# Antibody Fv variants against a carboxymuconolactone decarboxylase-like protein

The target was a bacterial carboxymuconolactone decarboxylase-like domain-containing protein.

Target sequence: MEQRMDLAGEIPAAYKAMMGLEAFVQSTGVEKSLLELIKIRASQINGCAFCIDMHTKDARKAGESEQRIYMLNAWREAPFYSDEERAVLALTESVTLVTQGHVPDDVYSEAERHFDTKRLGEIIMAIVTINAWNRIAITTRMMPQ

Starting Fv, numbered sequentially along each chain: VH: QVQLQESGPGLVKPSETLSLTCTVSGFIIRRYVWHWVRQAPGKGLEWLGVIRSSGSTDYNTPFTSRLTISVDTSKNQFSLKLSSVTAADTAVYYCARFFLLYGDHWGQGTLVTVSS VL: EIVLTQSPDFQSVTPKEKVTITCRASQSVGLFLHWYQQKPDQSPKLLIKHASKSASGIPSRFSGSGSGTDFTLTINSLEAEDAATYYCQQFEGTSYTFGQGTKLEIK

A model of the two together, with the target as the first chain:
């Protein structure tokens, strides 16, 4: 399997715009460990090997346990995630799978119990941003390194 | 494995055209974006220009009147021509791939000396 | 044109020291700042991409930080093999530029 194109090299302005969204997400007060869980979970759902490889490595470098990464696709059945993390994972799945039922009221309400409006907006943008990266990487067939 | 290899004359006379070719193996050239960078003896790295799969180019401003970068997809090669050279153009010339806007693969470099 | 200014130009260092190299951009480059190592008679080697992300296979003693105009490359516990010249590189608009380089030599 071979890469289809280098989007960043072909249209650098588009890549720069995507990096602007990434810089915003990195500048928020959302905890880095939580951002990595969002990124890994969305990437698993979308089947993005490039993003899974990157973000699991980033999470491990930041101290995340291997067991929490291995069990993430079954987080509902595992006792390793806090109530905050579970609320965000449910939201991540709903926003990623938006055509399969949108974002249900109970999912959104549970996120509201843990995060104020500003923080919840930042989390939504983190989910949107990783989904955009997933689509770019999958479409252009970016390969794990 | 990916390899980039520069080739061409190591000696060029003043006022003539410096011509180099980069042969790419391990990648399909039309799927990436390719750069030339040079380094005068004892000096720093200087970006020269880029060529995209479409054939479109951007050149570093001092070189826009003298530099031509081209690609030959059938040979999996891209090339550099620098006209009207002077001693100031003596340098090691590198071909490189800049993936995601940083140089992740570089050739070995080839020294080109401009001297009569 | 964006100018990248590195500091220092040259430093003689002792193994196991912590070494800090700075790169200052004449205007903001966001996170589009990358670091390379070049050993004598070798091609440049990517160390750090997008300000702070290590390239594949790079020892953990190398780290990067910064955003906007001010960036830092840090080598924790320098090793003799780290004697090299270090360059920062940016992309903005259609232009790629390198800093002037920082040469590290081992005492």

Every structure, and every gain, loss or tie in binding, was computed rather than measured.

## The CDR1 loops and CDR-H3

Round 1 made the replacement VH F27R, where the phenylalanine had only grazed target E2. The change was predicted to help binding, and the variant became the template, the design on which further replacements were built. The arginine merely brushed target E2 and M143, so any benefit probably came from loose attraction to the glutamate.

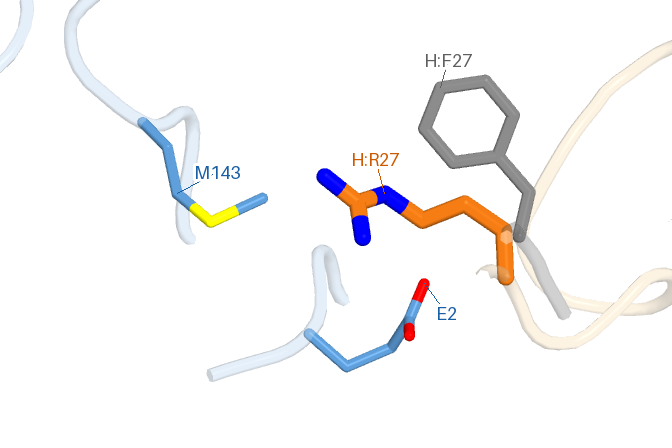
VH F27R beside target E2 and M143, with the old side chain gray, the new one orange and target residues blue. The close-ups each come from a single predicted structure, whose polar contacts are dashed; the text counts only contacts that most of the models share.

Round 2, VL F32I, replaced a ring that lay against target Y15, K16 and M19. The binder bearing it outperformed the template in the model and took its place. Isoleucine kept only the M19 contact, while VL K53 settled against target D58. A smaller hydrophobic group may have let VL sit more comfortably on these helices.

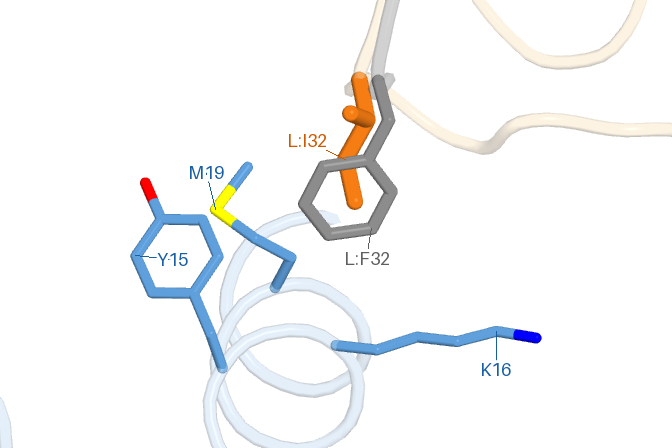
VL F32I with target Y15, K16 and M19.

Round 3 tried VH L100H at a leucine resting on target Y15 and M142. This variant's predicted binding was weaker than the template's, and it was dropped. Histidine kept both contacts and added target A8, but VL K53 lost its packing against target D58. The polar ring possibly fitted this largely hydrophobic patch less well.

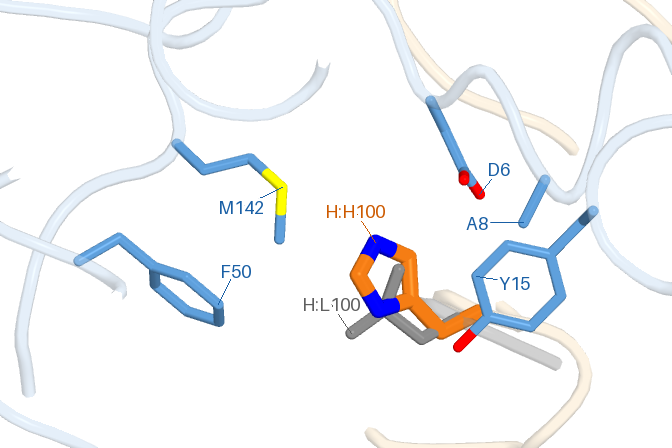
VH L100H among target D6, A8, Y15, F50 and M142.

Round 4 combined VH Y32N + VL L31I. The tyrosine had hydrogen-bonded to target E2 and leaned on E2 and Q3, while the leucine had touched target M19, E22 and A23. With both introduced, binding was expected to improve, and the pair was carried forward. VH N32 hydrogen-bonded to target E2 and Q3, while VL I31 touched only target M19. VH R27 closed on target E2 and the VH L100 backbone bonded to target D6, although VH R31 and VL I32 gave up contacts. Better polar pairing was a plausible cause, but neither replacement was tested alone.

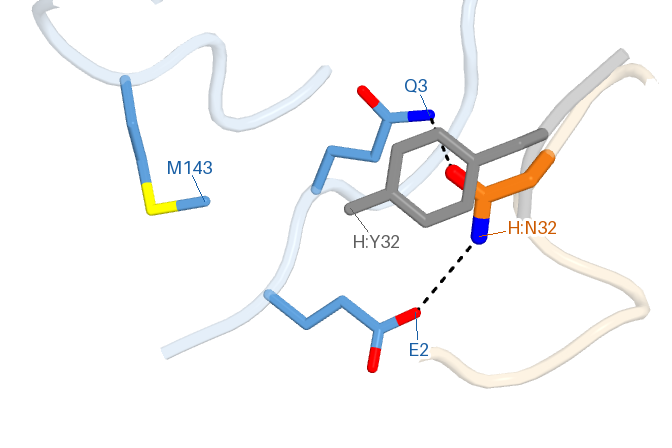
VH Y32N near target E2, Q3 and M143.

## VH along the target's N-terminal stretch

Round 5 paired VH R31D + VH S53H. The arginine had lain against target R4 and bonded through its backbone to Q3, and the serine had held target E10 by both backbone and side chain. The modelled interaction lost a great deal of strength, so the template stood. The pose shifted, leaving VH D31 near target E2 and VH H53 on target M5 and D6, while VH R27 and I28 lost hold of E2. Charge repulsion and the broken E10 bonds could both have contributed.

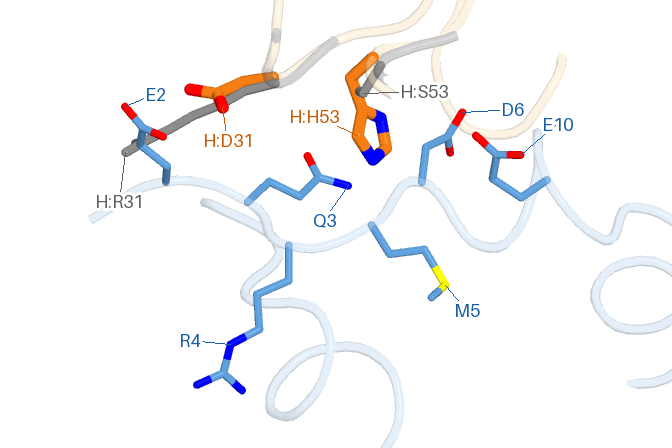
VH R31D + VH S53H, with the old binder laid onto the new pose, near target E2, R4, M5, D6 and E10.

Round 6, VH S53N + VH S54T, altered the serine bonded to target E10 and its neighbour, which only skimmed that glutamate. On computed assessment, the binder performed like the template, which was retained. VH N53 kept the backbone bond but lost the side-chain one, VH T54 stayed peripheral, and VL I32 reached target Y15. The serine's own hydrogen bond seemed dispensable in this combination.

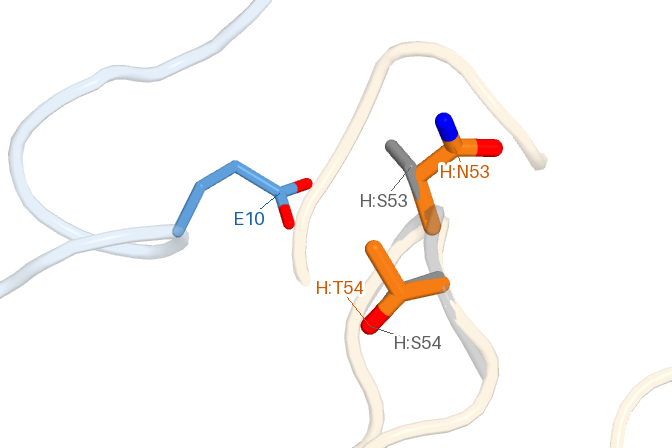
VH S53N + VH S54T beside target E10.

Round 7 introduced VH V33D where valine sat against target G9 and E10. The change was predicted to hurt binding badly and was discarded. The aspartate lay close to target D6 and E10, and VH F99 came away from D6. Although VH S54 gained bonds to target E10, repulsion among the carboxylates probably dominated.

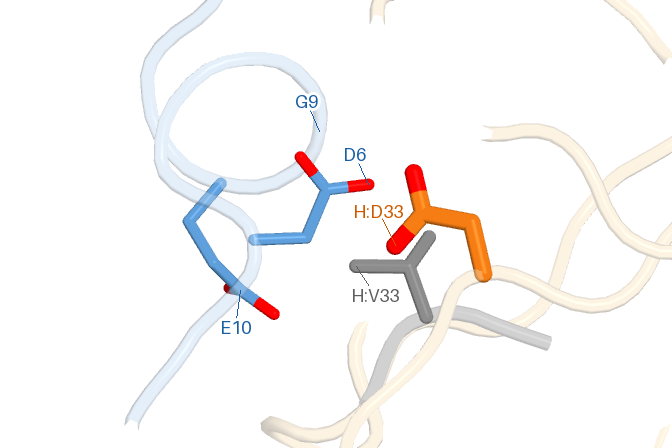
VH V33D with target D6, G9 and E10.

Round 8, VH R27F + VH N32Y, restored two starting residues. The arginine had rested on target E2, and the asparagine had bonded to E2 and Q3. The binder bearing both underperformed the template in the prediction and was set aside. Phenylalanine hardly reached target E2, tyrosine simply leaned on Q3, and VH R31 lost its backbone bond to Q3. The thinner hydrogen-bond network was the likely cost.

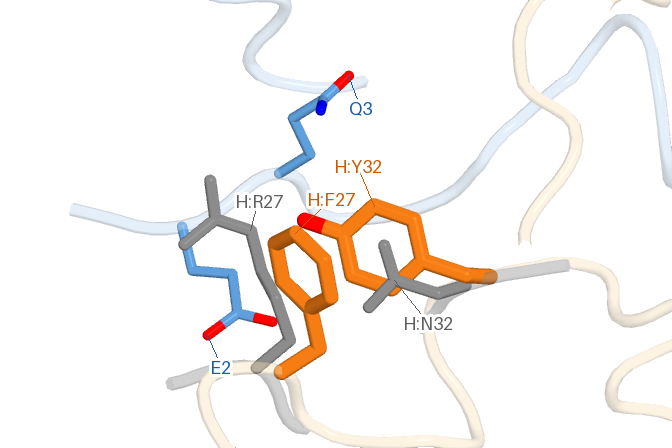
VH R27F + VH N32Y with target E2 and Q3.

Round 9 tested VH R27F + VH L100N, again removing the arginine from target E2, along with the leucine on target Y15 and M142. This variant's computed binding was on par with the template's, and neither replacement was kept. VH F27 only grazed target E2, while VH N100 retained target Y15 and the backbone bond to D6 but lost M142. Polarity alone therefore seemed an incomplete explanation for the earlier histidine result, and shape may have mattered.

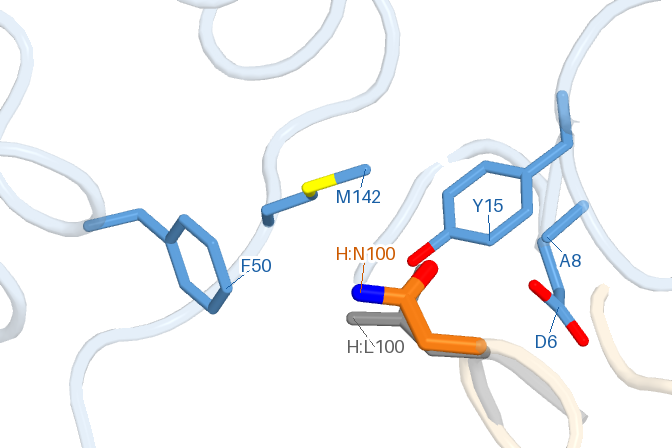
VH L100N among target D6, A8, Y15, F50 and M142.

Round 10 made VH I28E + VH R52K. The isoleucine had held target E2 through packing and a backbone bond, while the arginine had bonded to the target G9 backbone and lain along E10. With these introduced, binding was expected to weaken, and the template stayed. VH K52 bonded to the target E10 backbone instead, VH E28 scarcely met target E2, and VH R31 and N32 lost bonds to target Q3. An acid near E2 may have loosened CDR-H1, though the lysine's share could not be separated.

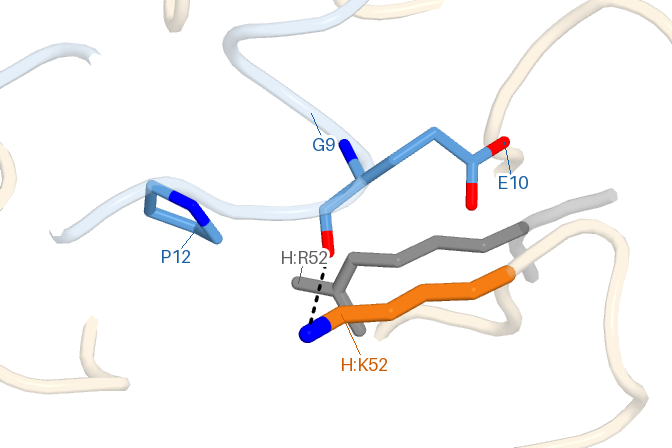
VH R52K beside target G9, E10 and P12.

## The CDR3 loops and the edge of CDR-H2

Round 11 combined VH R27F + VL F91Q, replacing the arginine against target E2 and a ring against target P12 and K16. The modelled interaction gained strength, and this variant became the template. VL Q91 kept target P12 and hydrogen-bonded to K16 through both backbone and side chain. VH L101 also reached target P12, and VL I32 regained target M19. Since VH F27 made little contact, the new bonds were the likelier explanation, though glutamine was never tried alone.

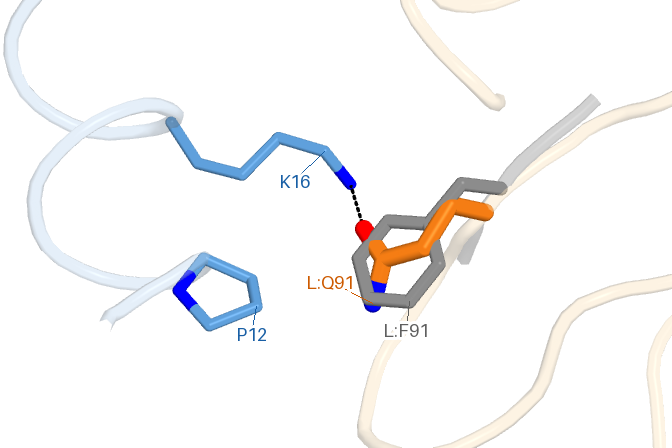
VL F91Q with target P12 and K16.

Round 12 placed VH S54R at a serine on the fringe of target E10. The change was predicted to be neutral and was not adopted. The arginine found no lasting partner on the target, which presumably explained the tie.

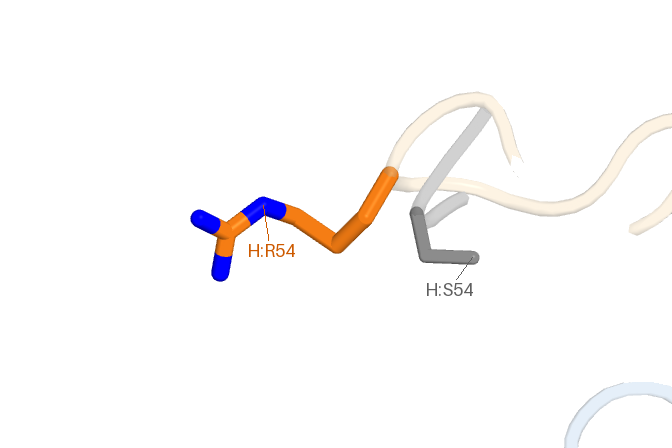
VH S54R, with no target residue close enough to be drawn.

Round 13, VH F98I, replaced a phenylalanine that only brushed target D6. The binder bearing it fell far below the template in predicted binding and was rejected. Isoleucine touched D6 just as lightly, so the contacts did not explain the loss. The ring may have supported the shape of CDR-H3.

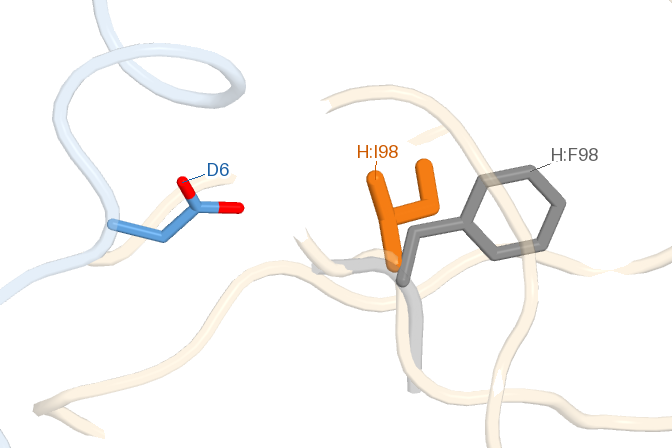
VH F98I near target D6.

Round 14 tried VL E92Y at a glutamate salt-bridged to target K16. This variant's computed binding was weaker than the template's, so the glutamate stayed. Tyrosine hardly reached the lysine, and new packing between VH F99 and target F50 apparently could not make up for the lost charge pair.

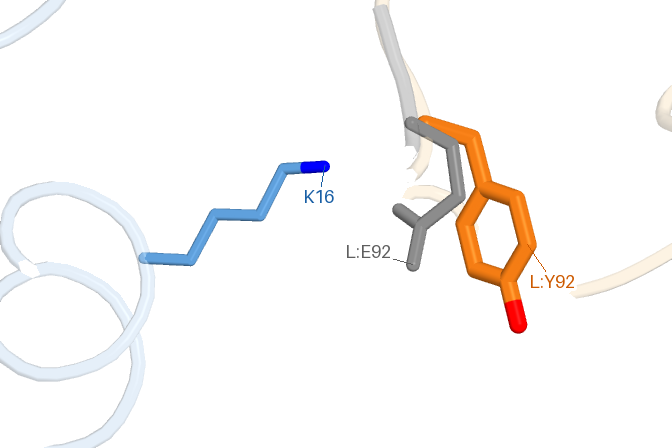
VL E92Y beside target K16.

## The CDR1 loops and the CDR-L2 region

Round 15 paired VH R31N + VL I31L. The arginine had touched target R4 and bonded through its backbone to Q3, while the isoleucine had rested on target M19. With both introduced, binding was expected to stay about the same, and the template was unchanged. Those contacts survived, VH N31 added a bond to the target Q3 backbone, and VL I32 and H50 settled against target Y15. Both new residues appeared able to do their predecessors' jobs.

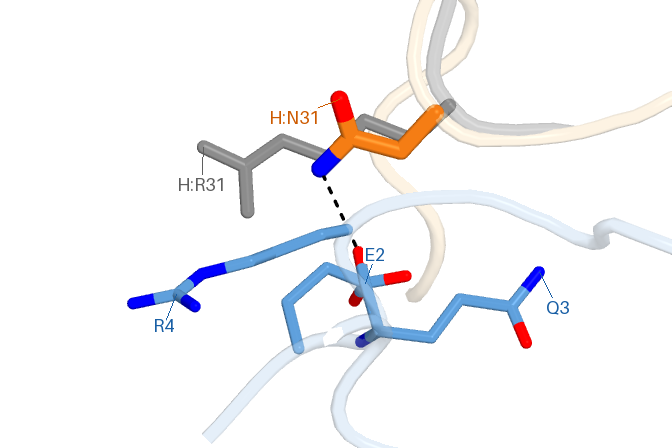
VH R31N with target E2, Q3 and R4.

Round 16, VL I32W + VL K49S, changed an isoleucine against target K16 and M19 and a framework lysine just reaching target Q145. The predicted interaction lost much of its strength, and the pair was dropped. Tryptophan spread across target Y15, K16 and M19, but VL I31 lost M19 and the serine had no stable contact. Crowding would agree with the earlier preference for isoleucine over phenylalanine, although losing the lysine could also have been responsible.

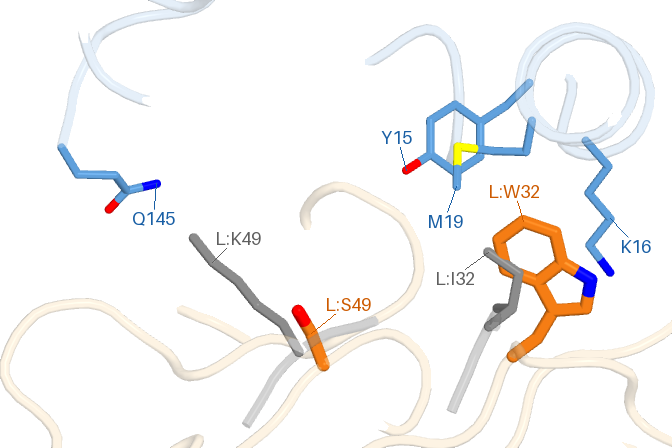
VL I32W + VL K49S with target Y15, K16, M19 and Q145.

Round 17 made VL S52R + VL S54G, where the first serine had no consistent target contact and the second grazed target K61. Assessed computationally, the binder performed like the template, which was kept. Neither new residue engaged the target, suggesting that this edge contributed little.

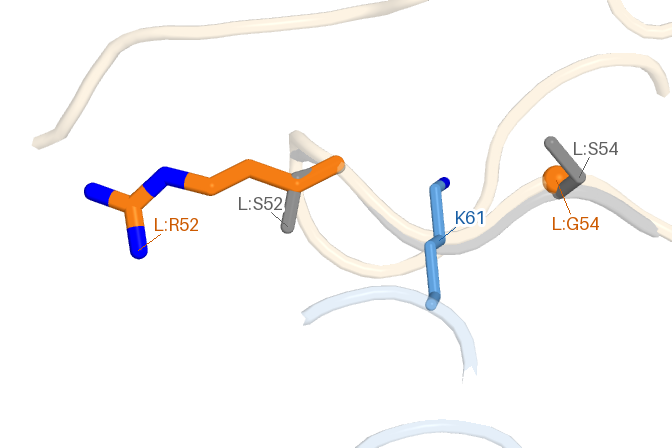
VL S52R + VL S54G near target K61.

## The whole interface

The best design was the round 11 template, predicted to bind far better than the start and with a confidently modelled interface. It carried VH Y32N + VL L31I + VL F32I + VL F91Q, with VH 27 back to phenylalanine.

Final Fv: VH: QVQLQESGPGLVKPSETLSLTCTVSGFIIRRNVWHWVRQAPGKGLEWLGVIRSSGSTDYNTPFTSRLTISVDTSKNQFSLKLSSVTAADTAVYYCARFFLLYGDHWGQGTLVTVSS VL: EIVLTQSPDFQSVTPKEKVTITCRASQSVGIILHWYQQKPDQSPKLLIKHASKSASGIPSRFSGSGSGTDFTLTINSLEAEDAATYYCQQQEGTSYTFGQGTKLEIK

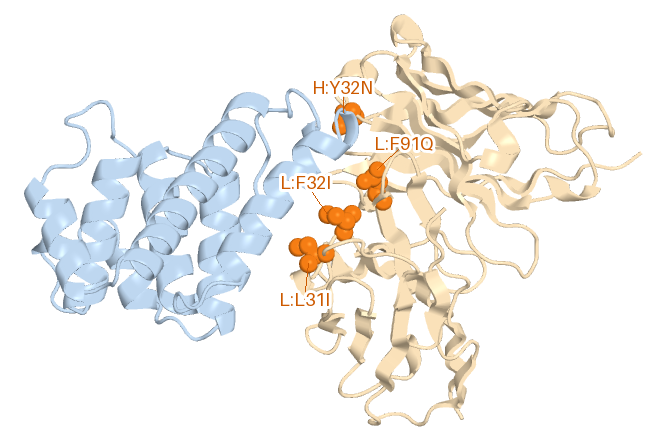
The final complex, with the target pale blue, the binder pale orange and side chains that differ from the start as orange spheres.

Along the target's N-terminal loop, the predictions favored hydrogen bonds to E2 and Q3, supplied by VH N32 and the backbones of VH I28 and R31. Around target G9 and E10, they favored a small nonpolar VH V33, supported by hydrogen bonds from VH R52 and S53. Hydrophobic VH F99, L100 and L101 covered the surface around target D6, P12 and Y15, and the VH F98 ring was preferred despite its slight contact.

On the target helix bearing Y15, K16 and M19, they favored compact aliphatic residues at VL 31 and 32, with a hydrogen-bonding VL Q91 and an acidic VL E92 meeting the lysine. VL H50 bonded to target Y15 and VL K53 paired with target D58, though neither was varied.

The predictions disfavored acids in CDR-H1 near target E2, D6 or E10, most clearly at VH 33. They also argued against histidine at VH 100, bulky aromatics at VL 32 and giving up the salt bridge to target K16.